User: What is the target?

Model: It is a gliding motility-associated C-terminal domain-containing protein from Flavobacteriaceae, possibly just one domain of it.

User: Here are the sequences, with a nanobody as the binder.

Target: MGCIIQRGISPNNDGENDSFDLSAYDVRRLVIFNRYGTEVYSRNNYVNEWFGQDSSGNELTDATYFYVITTNDGKEITGWIYVNR

Starting nanobody: QVQLVESGGGLVQAGGSLTLSCVASGRTDDSLVMGWFRQAPGKEREFVAAIVLPIRRTNYADSVKGRFTISRDDAKNTVYLQMNSLKPEETAVYYCAASDEPIELSDRDEYDYWGQGTQVTVSS

Folding the sequences together gives this model.
Amino acid sequence: MGCIIQRGISPNNDGENDSFDLSAYDVRRLVIFNRYGTEVYSRNNYVNEWFGQDSSGNELTDATYFYVITTNDGKEITGWIYVNR
Amino acid sequence: QVQLVESGGGLVQAGGSLTLSCVASGRTDDSLVMGWFRQAPGKEREFVAAIVLPIRRTNYADSVKGRFTISRDDAKNTVYLQMNSLKPEETAVYYCAASDEPIELSDRDEYDYWGQGTQVTVSS
């Protein structure tokens, strides 16, 4: 059975949907892109710590972002996620 | 709904080149992934290449890396598959596919929209 990946996060510190939860996957690398294809965040061995910040820790604007997940078995999963505070 | 129409198939000599086109219509601003699969007689449909939009990240089956190129023309809403150095075993019906949902790129069961296919025949 396939796992469900969130279509949005709302990182407003209310304890709900604050981070991008990939705990169902064995993630080797997560990369987040803006709509222009610019990498805004990446993490090797991701452990659910993306709350809509860029690599410097600054808040990204509310928008749709695009992810690429590489799993440890070499599969590549892509999708989009909306950030809305 | 997305409609996909392939073109560009035909007969080509081994070692030759061919470009396939896939025109998408309908609700196309929602498509996240467009890709190509192929099905040889008596075999299952297999992954060839995909492009992730709008970021334009590409992925290829190992058997075609370095010989095939997937690309997108945004103005025409068309995805191309440039096939170089074709081999007789690449004779197949080539299908365009798309998804507007998060997917694993090589998994044909995750693509929701399919074209009717275009025949490529590579003669020895």

Where does it sit?

Model: Mainly on target strands carrying Phe33, Phe66, Val68 and the stretch from Lys75 to Trp80. The nanobody's CDR3 pairs backbone to backbone with that stretch, while CDR1 and CDR2 supply side-chain contacts. Numbering is sequential along each chain. All structures and binding outcomes here come from prediction rather than measurement.

User: What does P54L/L105Y do to the nanobody?

Model: It is predicted to weaken binding. The binder's Pro54, in CDR2, rests on target Phe66, and its Leu105, in CDR3, lies against target Glu76 and Thr78, making a backbone hydrogen bond to Glu76. The variant has no reliable pose. Either larger side chain might crowd the interface, and the starting design remains the current lead.

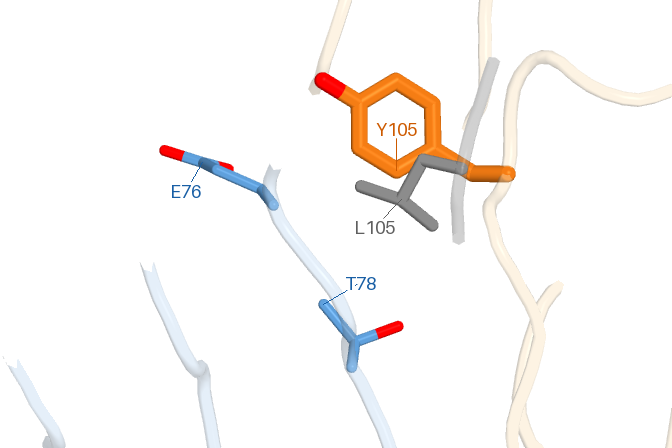
L105Y beside target Glu76 and Thr78, with old side chains gray, new ones orange and target residues blue in the close-ups. Only one of the repeated predictions is pictured each time, with dashes for its possible hydrogen bonds; the discussion ignores those that don't recur across predictions.

User: And P54N/I103L?

Model: Computed binding goes up sharply, making this the current lead. The binder's Asn54 still touches target Phe66, and Leu103 in CDR3 keeps the backbone hydrogen bond to target Thr78. Elsewhere, binder Leu32 gains target Thr78 and binder Glu110 reaches target Met1. The loops may settle more snugly, but neither mutation can be credited alone.

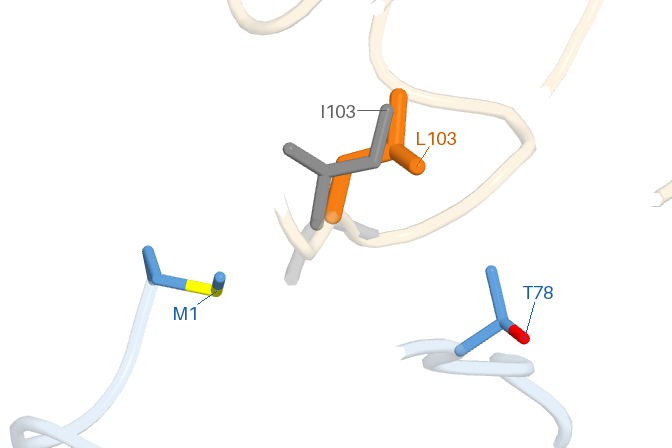
I103L with target Met1 and Thr78.

User: What about R57I/E110I?

Model: This variant is far less likely to bind, by the model. In the current lead, Arg57 in CDR2 leans on target Val68 and forms a salt bridge with target Glu76, while Glu110 in CDR3 touches target Met1. Isoleucine cannot make that salt bridge, a plausible cost, though no dependable pose emerges to show which mutation matters.

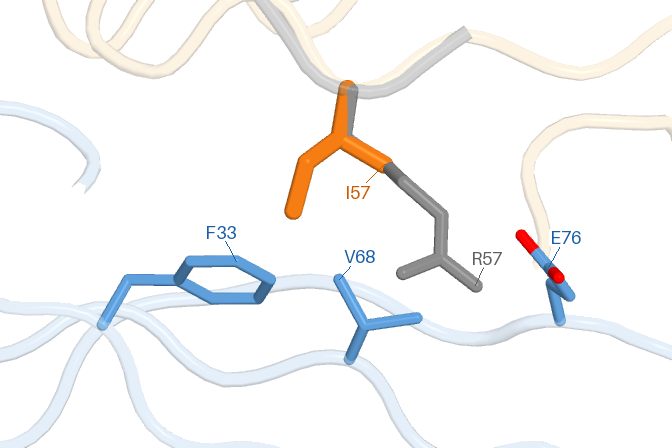
R57I laid onto the earlier design's pose, with target Phe33, Val68 and Glu76.

User: How does L32K/L103F fare?

Model: It is predicted to destabilize the complex severely. The binder's Leu32, in CDR1, nestles against target Phe66, Thr78 and Trp80, and its Leu103 pairs with the backbone of target Thr78. The model cannot place the variant with confidence. Lysine would bring charge to a largely nonpolar patch, and phenylalanine may burden the paired loop.

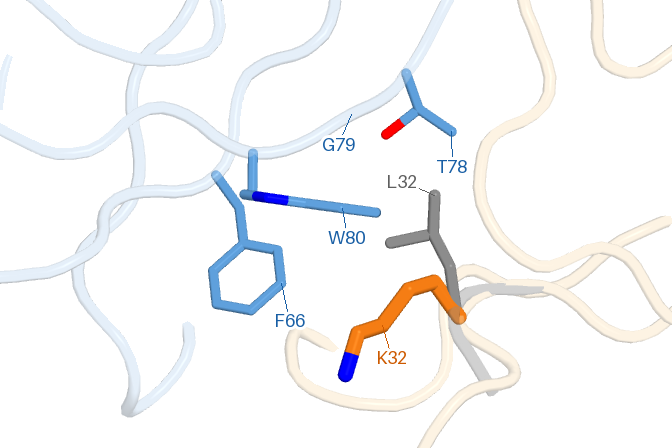
L32K laid onto the earlier design's pose, with target Phe66, Thr78, Gly79 and Trp80.

User: What happens with P102Y?

Model: Computed binding drops steeply. The binder's Pro102, in CDR3, sits on target Gly79, and with tyrosine there is no settled pose. Glycine has no side chain, so a compact proline can approach the strand closely. Tyrosine probably spoils that fit, and it also gives up proline's restraint on the loop.

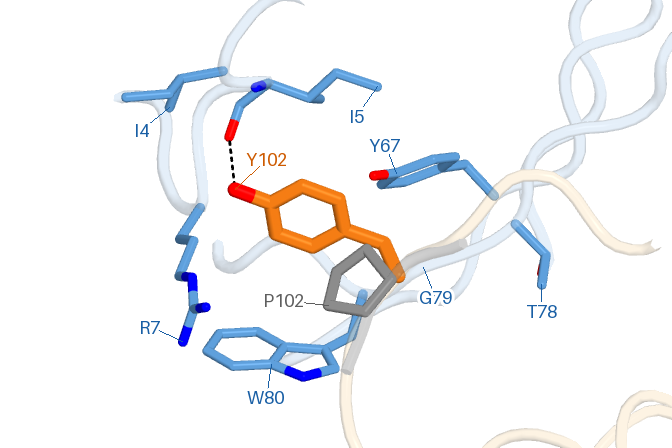
P102Y with nearby target residues including Tyr67, Thr78, Gly79 and Trp80.

User: And E104N?

Model: It is predicted to diminish binding greatly. The binder's Glu104 lies along target Lys75 and Ile77, between the two CDR3 residues that pair with the target's backbone. Asparagine leaves the pose uncertain. It is shorter and neutral, so it may lose both packing and a general attraction to the lysine.

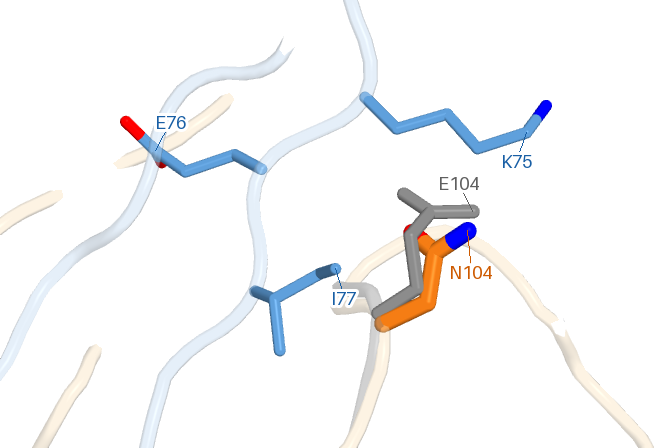
E104N with target Lys75, Glu76 and Ile77.

User: What does N54L/N59D do?

Model: Predicted binding weakens substantially. Binder position 54 shifts from target Phe66 to Gly37 and Trp80, and binder Leu32 loses target Thr78. In CDR2, Asn59 hydrogen-bonds to target Glu76, whereas Asp59 puts a negative charge beside that glutamate. Repulsion is a reasonable suspect, although the leucine could contribute.

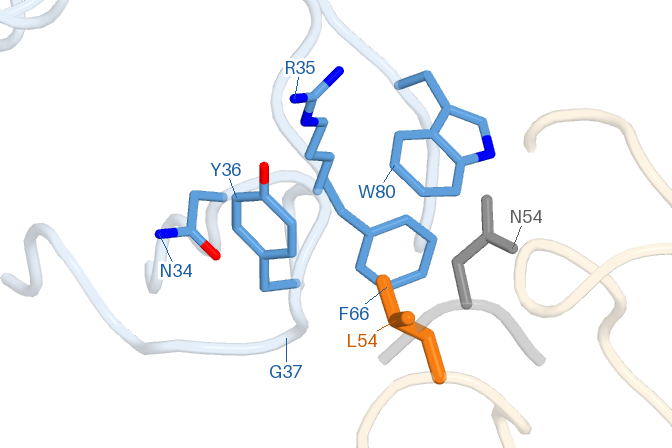
N54L with nearby target residues including Gly37, Phe66 and Trp80.

User: How about L32G?

Model: The model finds it much less likely to bind. Glycine removes the binder side chain that touches target Phe66, Thr78 and Trp80, and no convincing pose remains. As a lone mutation, it suggests that Leu32 matters, through nonpolar packing, support for CDR1's shape, or both.

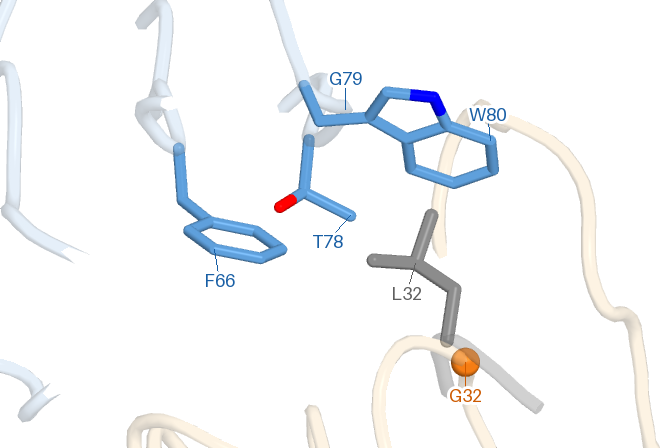
L32G with target Phe66, Thr78, Gly79 and Trp80.

User: And L103W/E104H?

Model: The pair is predicted to destabilize the complex greatly. The current lead has Leu103 paired with the backbone of target Thr78, and Glu104 against target Lys75 and Ile77. The variant cannot be placed reliably. Two adjacent rings may disturb the pairing, and histidine lacks glutamate's negative charge.

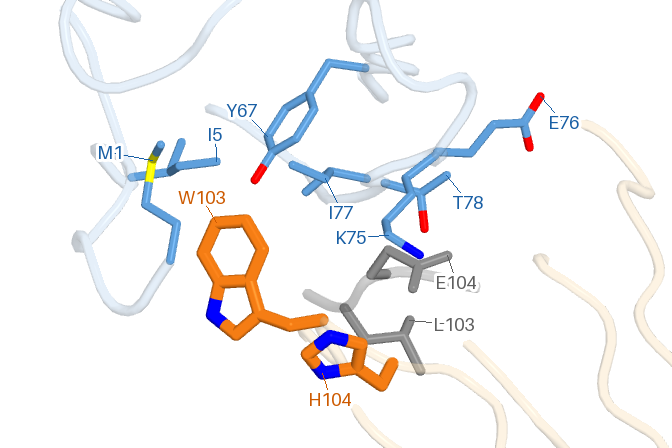
L103W/E104H with nearby target residues including Lys75, Glu76, Ile77 and Thr78.

User: What comes of P102W?

Model: Computed binding falls a long way. The binder's proline on target Gly79 gives way to the largest side chain, and the pose becomes uncertain. As with tyrosine, the likely difficulty is fitting a big ring where the loop approaches the strand.

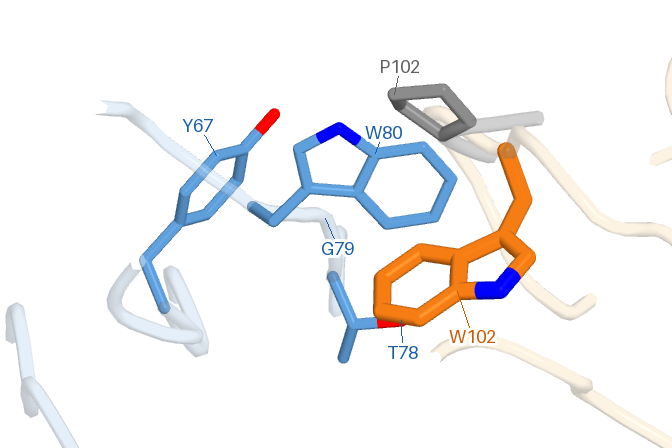
P102W with target Tyr67, Thr78, Gly79 and Trp80.

User: What about P102F/E104D?

Model: This is predicted to weaken binding severely, with no trustworthy pose. The binder loses its proline over target Gly79 and shortens the side chain lying on target Lys75 and Ile77. Aspartate preserves the charge, but the accompanying phenylalanine prevents any conclusion about whether charge alone suffices.

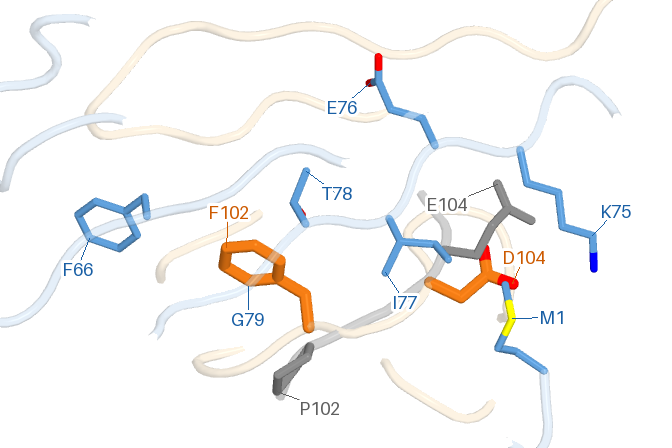
P102F/E104D with nearby target residues including Lys75, Ile77 and Gly79.

User: How does N54P/R57Y compare?

Model: It is predicted to strengthen binding and becomes the current lead. The binder's Tyr57 keeps target Val68, adds packing with Phe33 and Glu76, and replaces the salt bridge to Glu76 with a hydrogen bond. The restored binder Pro54 touches target Arg35 as well as Phe66, while binder Glu101 loses a salt bridge to target Arg7. Tyrosine's ring and hydroxyl seem suited to this mixed surface, though proline may share the credit.

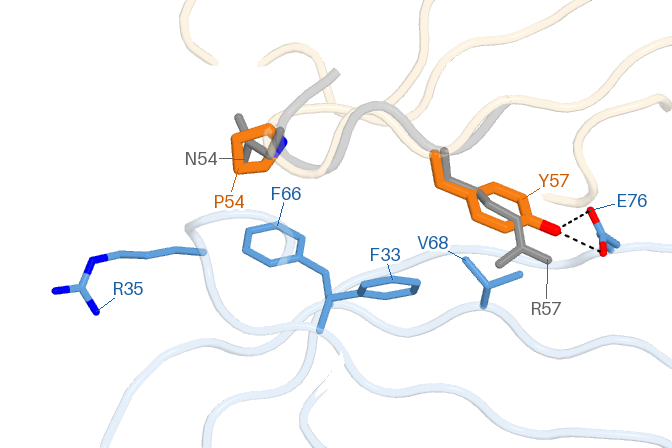
N54P/R57Y with target Phe33, Arg35, Phe66, Val68 and Glu76.

User: And V52Y/L103N?

Model: Computed binding goes down sharply. In CDR2, Val52 touches only target Thr78, whereas Tyr52 also reaches Phe66 and Gly79 and hydrogen-bonds to the Gly79 backbone. Binder Asn103 keeps its backbone bond to target Thr78, and binder Pro54 loses target Arg35. These contacts do not readily explain so large a decline.

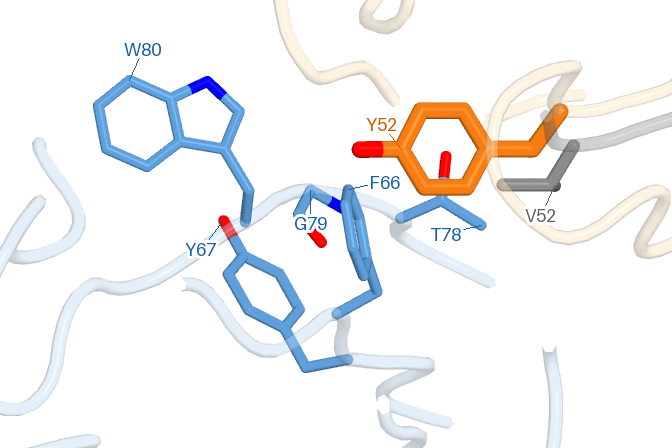
V52Y with target Phe66, Tyr67, Thr78, Gly79 and Trp80.

User: What does I55V/Y57K do?

Model: The variant is far less likely to bind, by the model. In CDR2, Ile55 covers target Phe33, Gly37 and Phe66, but the shorter valine misses Phe66. Binder Lys57 keeps target Val68 and forms a salt bridge with Glu76, yet loses Phe33. The salt bridge apparently cannot make up for thinner packing on both phenylalanines.

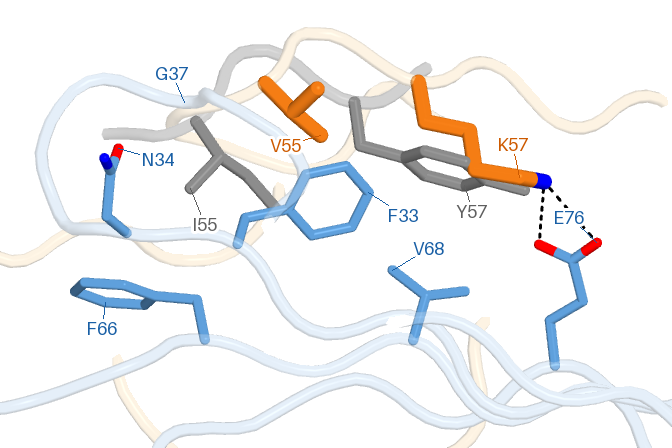
I55V/Y57K with nearby target residues including Phe33, Phe66, Val68 and Glu76.

User: What about S31L?

Model: It is predicted to boost binding, so it becomes the current lead. Neither serine nor leucine at this CDR1 position makes a lasting target contact. Binder Glu101 regains its salt bridge with target Arg7, while binder Pro54 loses target Arg35. The benefit is presumably indirect, perhaps through loop positioning.

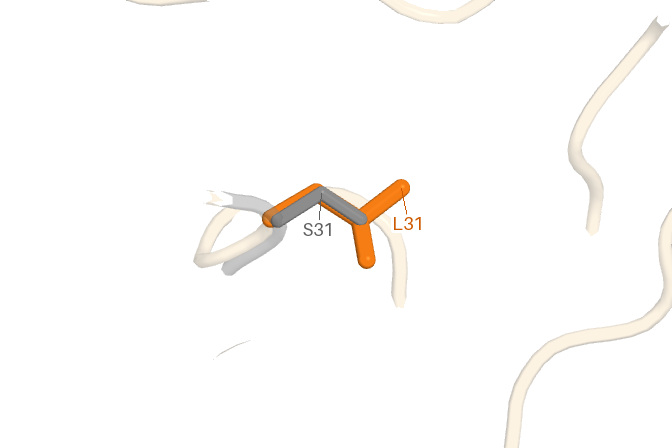
S31L, with no target residue close enough to draw.

User: How does L32P/P102F fare?

Model: Predicted binding goes down. Binder Pro32 gives up the leucine's contacts with target Phe66 and Thr78, while binder Phe102 spreads from Gly79 onto Phe66, Thr78 and Trp80. Binder residues 103 and 104 gain hydrogen bonds to target Thr78 and Glu76, respectively. However, binder Val52 loses target Thr78, and binder Glu101 and Glu110 lose their bonds to target Arg7 and Met1. The losses seem to outweigh the gains.

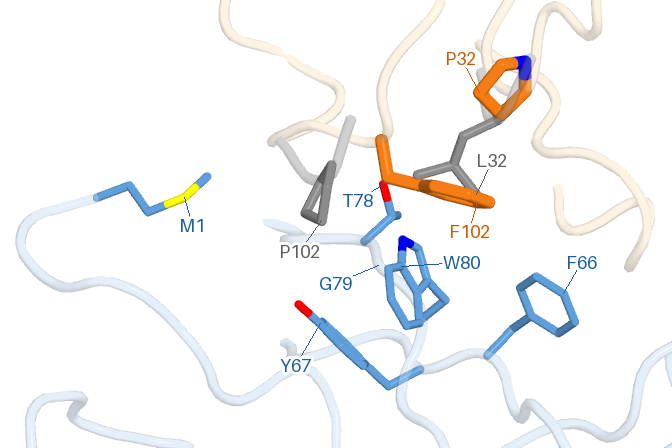
L32P/P102F with nearby target residues including Phe66, Thr78, Gly79 and Trp80.

User: And P102F alone?

Model: It is predicted to diminish binding greatly, a larger setback than with L32P alongside. Binder Phe102 leaves target Gly79 and touches Ile5 instead. One reading is that binder Leu32 occupies the space the ring would need, so replacing it partly relieves the crowding.

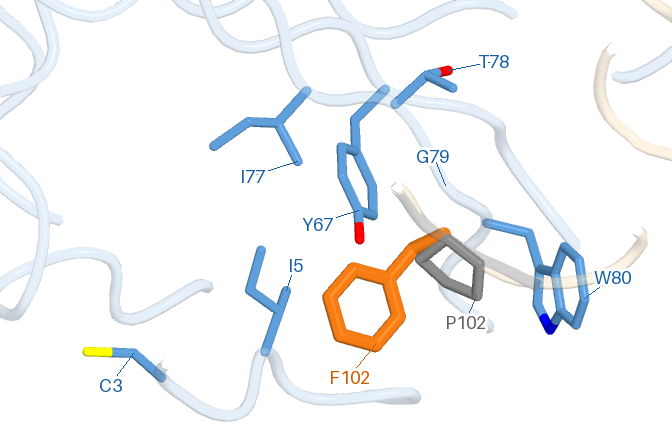
P102F with nearby target residues including Ile5, Thr78, Gly79 and Trp80.

User: What happens with L32N/L105N?

Model: The complex is predicted to be much less stable. Binder Asn32 loses target Phe66 and only grazes Thr78 and Gly79. Binder Asn105 keeps the backbone bond to target Glu76 and adds a hydrogen bond to Thr78, but no longer packs against Glu76. The new polar contact probably cannot repay the loss of two leucines.

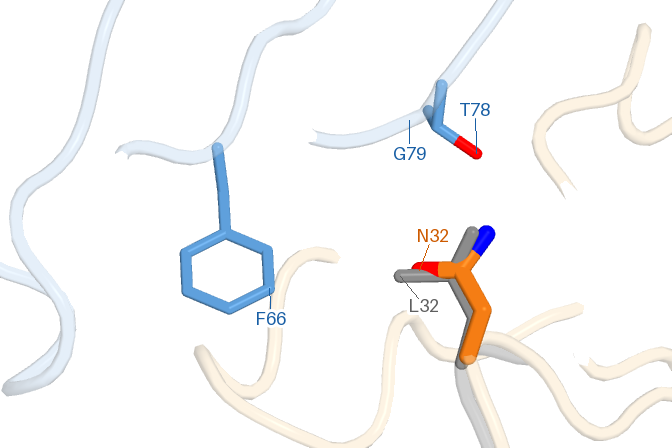
L32N with target Phe66, Thr78 and Gly79.

User: Which design comes out best overall?

Model: The one carrying S31L/R57Y/I103L, with position 54 back at proline. It is predicted to bind far better than the start, and its modelled interface is confident.

Final nanobody: QVQLVESGGGLVQAGGSLTLSCVASGRTDDLLVMGWFRQAPGKEREFVAAIVLPIRYTNYADSVKGRFTISRDDAKNTVYLQMNSLKPEETAVYYCAASDEPLELSDRDEYDYWGQGTQVTVSS

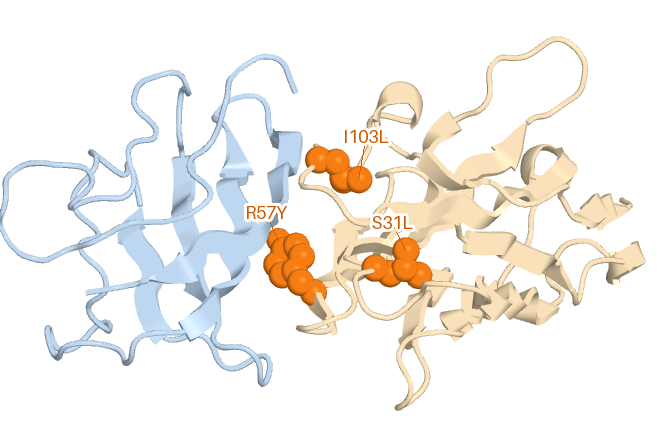
The whole final complex, with the target pale blue, the binder pale orange and side chains that differ from the start as orange spheres.

User: So what does this target want from a binder?

Model: The predictions favor a CDR3 that pairs with the target strand, with binder Leu103 and Leu105 bonding to the backbones of target Thr78 and Glu76. They also favor compact Pro102 over target Gly79 and Glu104 along target Lys75 and Ile77. At the margins, binder Glu101 meets target Arg7 and binder Glu110 meets target Met1.

Around target Phe33, Phe66 and Thr78, the preference is for moderately sized nonpolar side chains: the binder's Leu32, Val52, Pro54 and Ile55. Leu31 appears to help indirectly. Target Glu76 is well served by hydrogen bonds from binder Asn59 and Tyr57, whose ring also covers target Phe33 and Val68.

The clearest things to avoid are aromatic rings at binder position 102, glycine at 32 and asparagine at 104. Paired mutations also argue, less directly, against polar residues at 32, a shorter side chain at 55 and negative charge beside target Glu76. Extra contacts do not reliably improve predicted binding when they displace existing packing.